The surface this binder covers is mostly helical, with small hydrophobic residues beside exposed aromatic rings, charged side chains around them, and a stretch of strand and loop to one side. It belongs to an ATP-cone domain-containing protein from the Microgenomates group.

Target sequence: MNLQVIKRDGSIEEYSEFKIIRVMIAAGLKPDKAQSLTHLITKLLKSNSPLRVSSLEIRDKVIQELKKIDKDVVNLYSWYEKTKE

The starting design was an 85-residue minibinder: NDEEKSKKQQQNFMLRMLYSMIEELEEKNTEKSKEAIKKLENFIDKIKKSDDMKEKFLELKDLVEEIAENGGGDFEDFADFFLLF

Co-folded model of the target and the binder:
């Protein structure tokens, strides 16, 4: 059973690593790194909340991990997330 | 300067997203996917000529939703490119 994501508008969708990986690659991360980093993030999210996670929690965890990797990538990801507000 | 670098990085982000979408649509190889590809290619030209990347990102979101709606069930996953939760 996969995580359920509570979106900003209150609707629910199934968690997808593919969506996260795609945005990371667009932000400039190499595909292999985007895949491995997203897999790590998924494990961290599931260990904290195995059934349900908010989109804001996903955003915060992604930003936290990207800060360790590449300043330009995290800046682009953050810009992208702000366009949703 | 930092502002010009940031704008170039945002432009590159959207171009990478657009090329990823086109590649996915090319795999479908239908009349509707070919039509969608042309719309995305025209939008790439608009991005290259624009100074306002936030405005273009919002326009791209609308275009992607239009493409997904016109494609019906074949394209339902396509609209999720932009909705990272």
């Amino acid at each position: 059973m996969n995580l359920q994501v509570i979106k900003r508008d209150g609707s629910i969708e199934e968690y997808s690593e593919f969506k996260i990986i795609r945005v990371m690659i667009a932000a400039g991360l190499k595909p292999d790194k985007a895949q491995s980093l997203t897999h790590l993030i998924t494990k961290l999210l599931k260990s904290n909340s195995p059934l349900r996670v908010s989109s804001l929690e996903i955003r915060d965890k992604v930003i936290q991990e990207l800060k360790k990797i590449d300043k330009d990538v995290v800046n682009l990801y953050s810009w992208y997330e702000k366009t949703k507000e | 300067n930092d502002e010009e670098k940031s704008k170039k990085q945002q432009q590159n982000f959207m171009l990478r997203m657009l090329y990823s979408m086109i590649e996915e649509l090319e795999e479908k190889n239908t009349e509707k996917s070919k039509e969608a590809i042309k719309k995305l290619e025209n939008f790439i030209d608009k991005i290259k000529k624009s100074d306002d990347m936030k405005e273009k990102f919002l326009e791209l979101k609308d275009l992607v939703e239009e493409i997904a709606e016109n494609g019906g069930g074949d394209f339902e996953d396509f609209a999720d490119f932009f909705l990272l939760f």

Every structure and binding effect here was computed by a prediction model rather than measured.

At the start, the binder's first helix laid F13 across target V23, A26, A27, W79 and Y80. Its third helix brought F57 against the same two rings, while its fourth helix and tail reached target K19, R22 and their neighbors. Each candidate was an edited copy of the template, the best binder so far, and was compared with it.

Candidate 1 was F13W+R16T, and its predicted consequence for binding was a large loss. The model could no longer place the binder reliably. Tryptophan enlarged the ring at binder position 13, while threonine was probably too short to keep arginine's hydrogen bond to the backbone of target A26. Either edit could have been responsible.

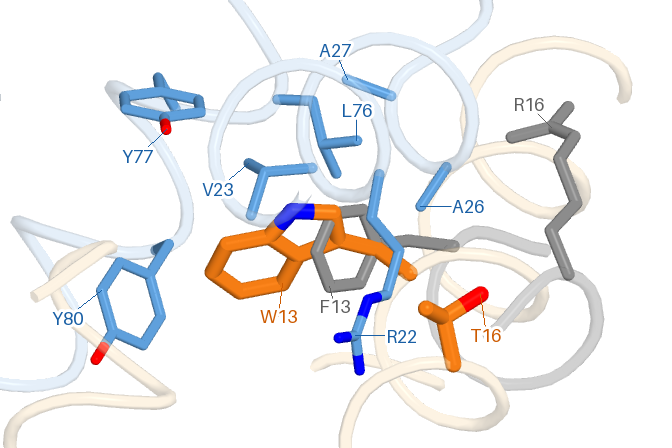
F13W+R16T near target V23, A26, A27 and Y80, with old side chains in gray, new ones in orange and target residues in blue. Throughout, dashed lines are the polar contacts of just the one model drawn; the description keeps to bonds found in a majority of the models.

Applied to the fourth helix, D80E+F81T+F82Y was predicted to be roughly neutral. Binder position 80 traded a salt bridge with target K19 for a backbone hydrogen bond and escaped the like charge of target E13. Binder T81 still touched target R22, and the new tyrosine hydrogen-bonded to that arginine but lost a backbone bond to target Y80. Binder F57 also let go of target W79. Gains and losses may have canceled, and the template stayed.

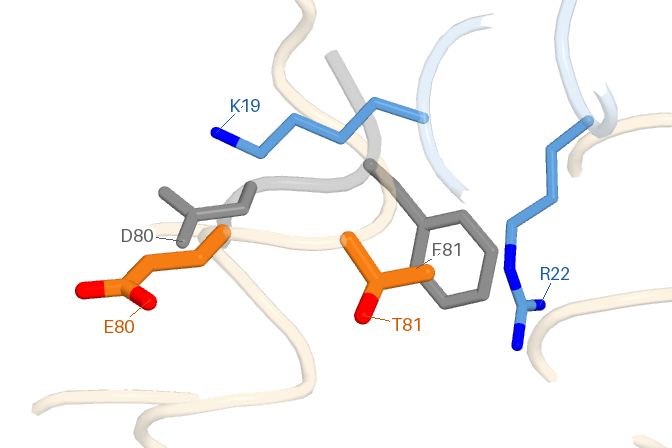
F81T+D80E beside target K19 and R22.

By the model's reckoning, Q10F made a far weaker binder than the template. The first-helix glutamine had rested against target W79. A phenyl ring might seem a natural partner for tryptophan, but no dependable complex emerged, perhaps because the rigid ring could not fit where a flexible side chain had.

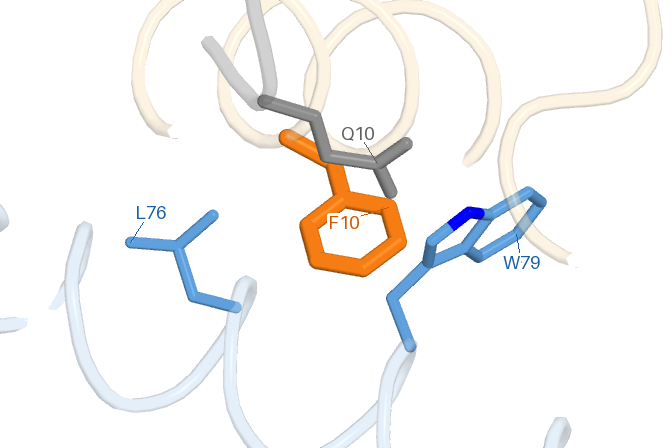
Q10F beside target L76 and W79.

The modeling suggested that M17N loosened binding greatly. This first-helix methionine had covered target A26, and without it the binder's position became uncertain. Asparagine is shorter and polar, so it was probably a poor partner for alanine's methyl group.

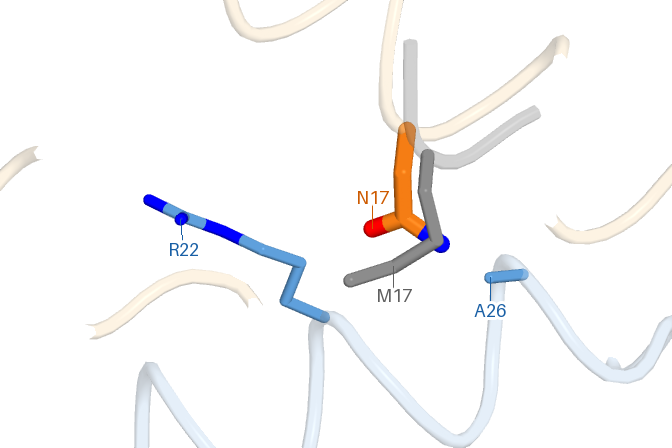
M17N with target R22 and A26.

For R16H+M17Q+F57I, the predicted result was a large loss, with no convincing bound arrangement. The edits replaced two binder residues touching target A26, along with the ring that lay against target W79, Y80 and T83. Their individual costs could not be separated.

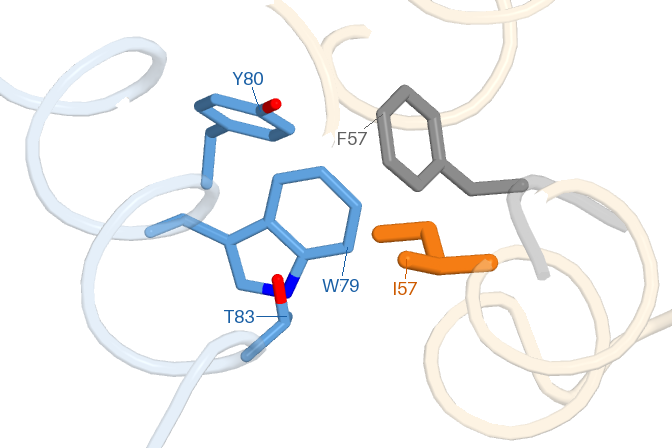
F57I near target W79, Y80 and T83.

On its own, F13W was predicted to be highly detrimental, again leaving the binder without a reliable placement. This edit was therefore enough to cause a large loss without R16T. The space between target V23, A26, A27 and the two aromatic rings apparently suited phenylalanine but not the bulkier indole.

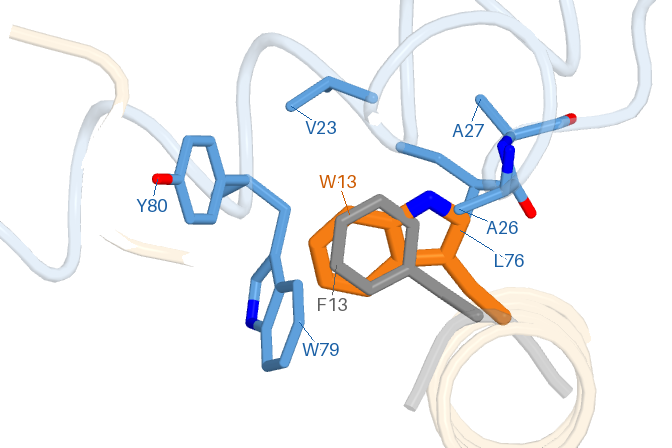
F13W among target V23, A26, A27, W79 and Y80.

The model rated F81G a stronger binder than the template. The fourth-helix ring had leaned on target R22, whereas glycine hydrogen-bonded to it through the backbone. Binder M17 also reached target R22, and binder F57 reached target K84. Removing the ring may have let the surrounding interface settle closer. This candidate became the template.

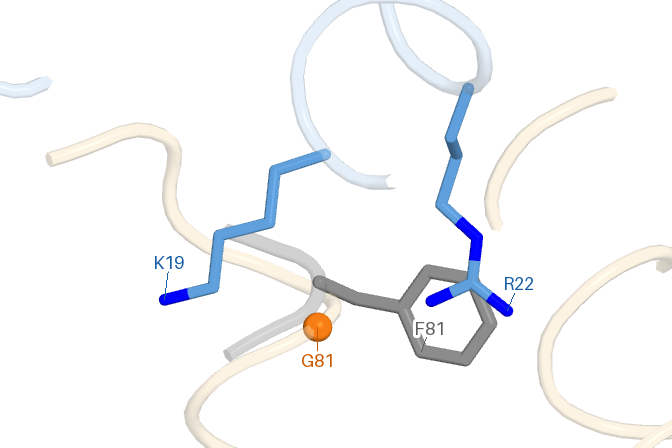
F81G beside target K19 and R22.

In the modeled complex, M14I+E24D tightened binding. Both first-helix positions kept their partners: binder I14 lay against target W79, and binder D24 formed a salt bridge with target R22. Binder F85 lost a backbone hydrogen bond to target K84, so the contacts did not explain the gain, although less flexible side chains can cost less to hold in place. Both edits were carried forward.

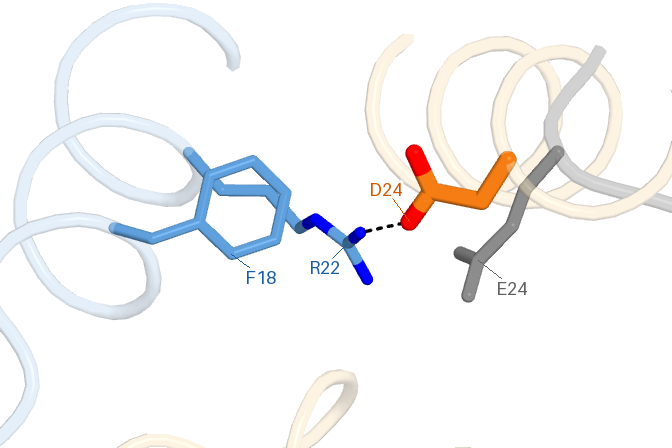
E24D with target F18 and R22.

Next came K5R+M53P+D77N, which made little predicted difference. Arginine preserved the first helix's salt bridge to target D72, proline in the third helix only grazed target W79 where methionine had rested on it, and binder loop position 77 had no lasting contact either way. Binder R16 lost a hydrogen bond to the backbone of target I25. These changes seemed tolerable together, but were not kept.

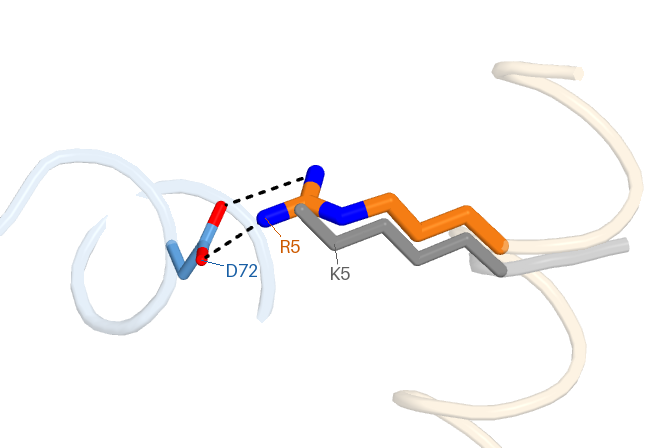
K5R beside target D72.

The combination F13L+D80Y+F82H was predicted to harm binding severely. Leucine kept target A26 and A27 and picked up L76, but lost V23, W79 and Y80. The new tyrosine retained a backbone bond to target K19, and histidine added hydrogen bonds to target R22 and Y80. Other contacts shifted too. Reduced coverage by binder position 13 was a plausible cause, though it was not isolated.

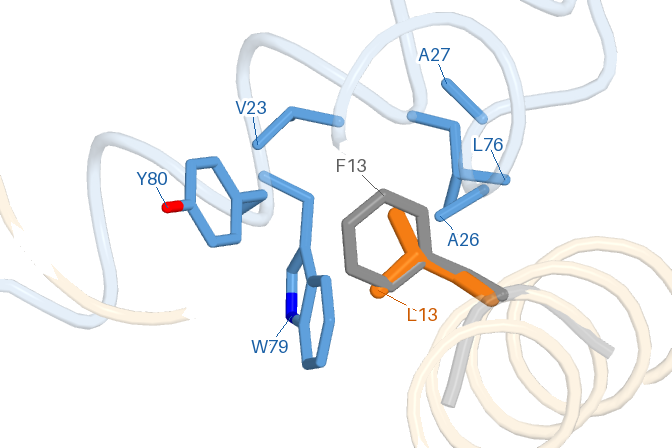
F13L among target V23, A26, A27, L76, W79 and Y80.

As the model saw it, Q9H+F57N+G81Y bound far more weakly than the template. Histidine in the first helix stayed against target L76 but lost glutamine's hydrogen bond to target D72. Asparagine gained a hydrogen bond to target T83 while giving up target Y80. Tyrosine put a ring back against target R22, and binder M17 lost that contact, consistent with crowding at binder position 81. Any of the three could have contributed.

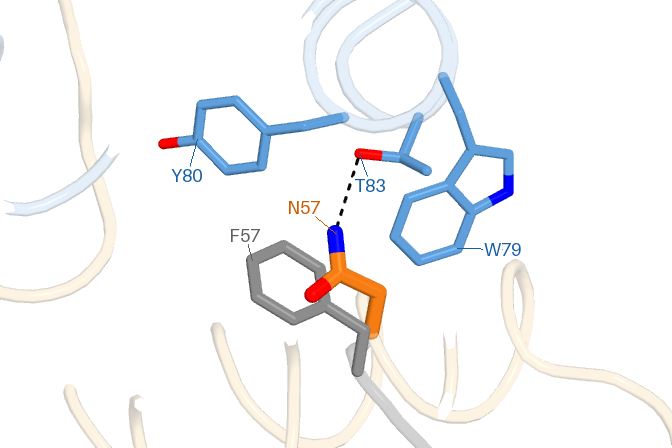
F57N with target W79, Y80 and T83.

The calculation indicated that Q10Y+F13Q+F85Y loosened binding sharply, yielding no trustworthy complex. Binder F85 had nestled among target V5, I20, I58 and nearby residues, and now carried an extra hydroxyl. The other edits were likelier suspects, since they added a ring at binder position 10 and replaced F13, both sites already sensitive to single edits.

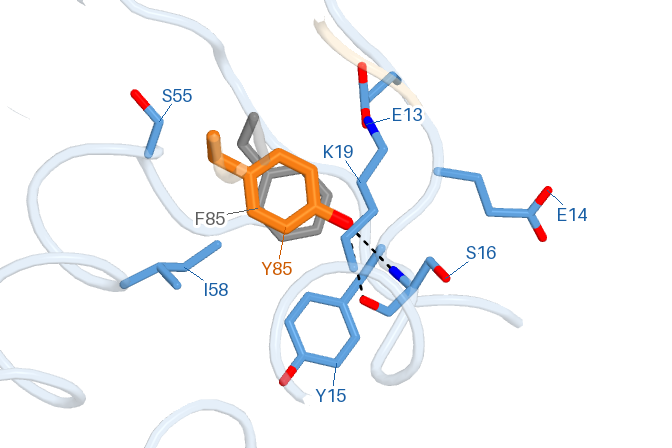
F85Y near target Y15, S16, K19, S55 and I58.

With L84G+F85Y, the predicted effect on binding was about nil. Glycine in the binder's tail gave up leucine's contacts with target I20, V23, Y77, Y80 and K84, and made a backbone hydrogen bond to target K19. Tyrosine kept most of the old ring's neighbors and bonded to the backbone of target S16, while binder L83 gained a backbone bond to target Y80. These bonds may have offset the lost packing. The template was unchanged.

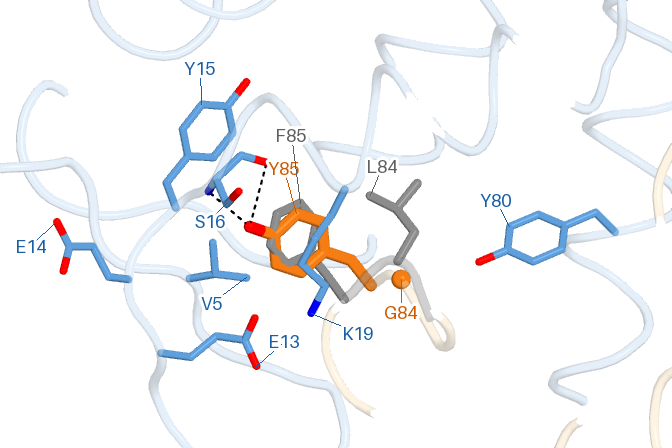
L84G+F85Y with target V5, S16, K19 and Y80.

Introducing Q10V+I14K+D80N was predicted to be very damaging, and the binder's placement became unclear. Binder Q10 and I14 had both touched target W79, and binder D80 had made a backbone bond to target K19. A charged lysine in place of hydrophobic isoleucine, together with a shorter valine that favors helices less, may have disrupted packing around the tryptophan.

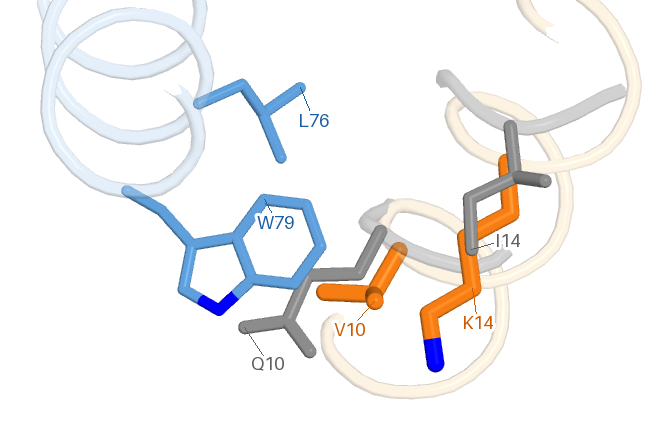
Q10V+I14K beside target L76 and W79.

By the model's estimate, F13M+R16L+D24Y was a much weaker binder, with no well-defined position on the target. It removed the binder's central ring, the arginine that bonded to the backbone of target I25 and A26, and the charge paired with target R22. The largely hydrophobic replacements presumably could not stand in for those specific interactions.

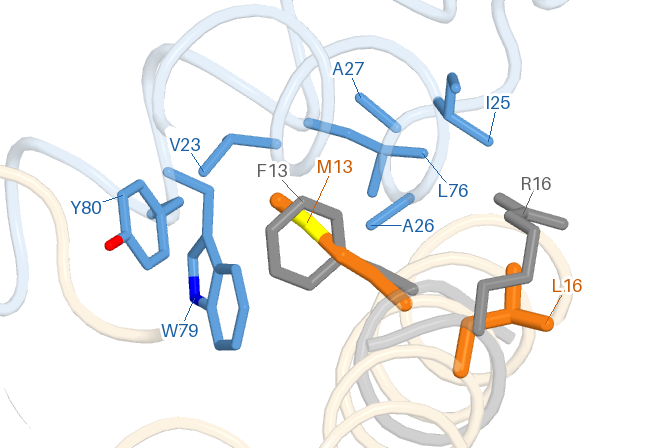
F13M+R16L near target I25, A26, W79 and Y80.

The modeled complex suggested that Q9L+D77N+L84G tightened binding. Leucine exchanged a hydrogen bond with target D72 for packing against it, and offered target L76 a hydrophobic partner. Binder N77 made no persistent contact. Glycine again traded side-chain packing for a backbone bond to target K19, and binder L83 gained one to target K84. Meanwhile, binder R16 and K54 lost contacts with target I25 and T83, respectively. Q9L was a tempting explanation, since the other edits had appeared in neutral candidates, but it was never tested alone. All three were kept.

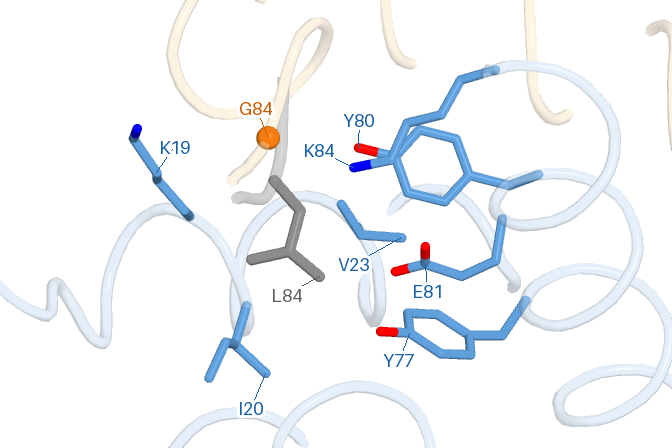
L84G with target K19, I20, V23, Y77, Y80 and K84.

That candidate was the best overall, carrying Q9L+M14I+E24D+D77N+F81G+L84G. It was predicted to bind far better than the starting design, with a confidently modeled interface.

Final sequence: NDEEKSKKLQQNFILRMLYSMIEDLEEKNTEKSKEAIKKLENFIDKIKKSDDMKEKFLELKDLVEEIAENGGGDFENFADGFLGF

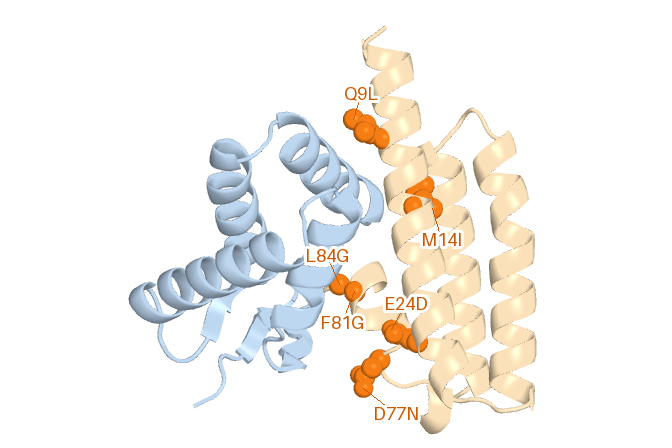
The final complex, with the target in pale blue, the binder in pale orange and side chains that differ from the start as orange spheres.

For this target, the predictions favored phenylalanine at binder position 13, spanning target V23, A26, A27, W79 and Y80, supported by methionine at 17 over target A26 and glutamine at 10 beside target W79. With less direct evidence, they favored hydrophobic binder residues L9, I14 and F57 along the target helix bearing L76 and W79. The best design also kept binder R16 on the backbone of target A26, salt bridges from binder K5 and D24 to target D72 and R22, and an aromatic ring at binder position 85.

At binder position 81 the predictions preferred glycine to a ring, and at 84 they tolerated it. The clearest things to avoid in the binder were tryptophan at 13, a ring at 10 and a short polar side chain at 17, and every candidate that replaced F13 was predicted to bind far worse.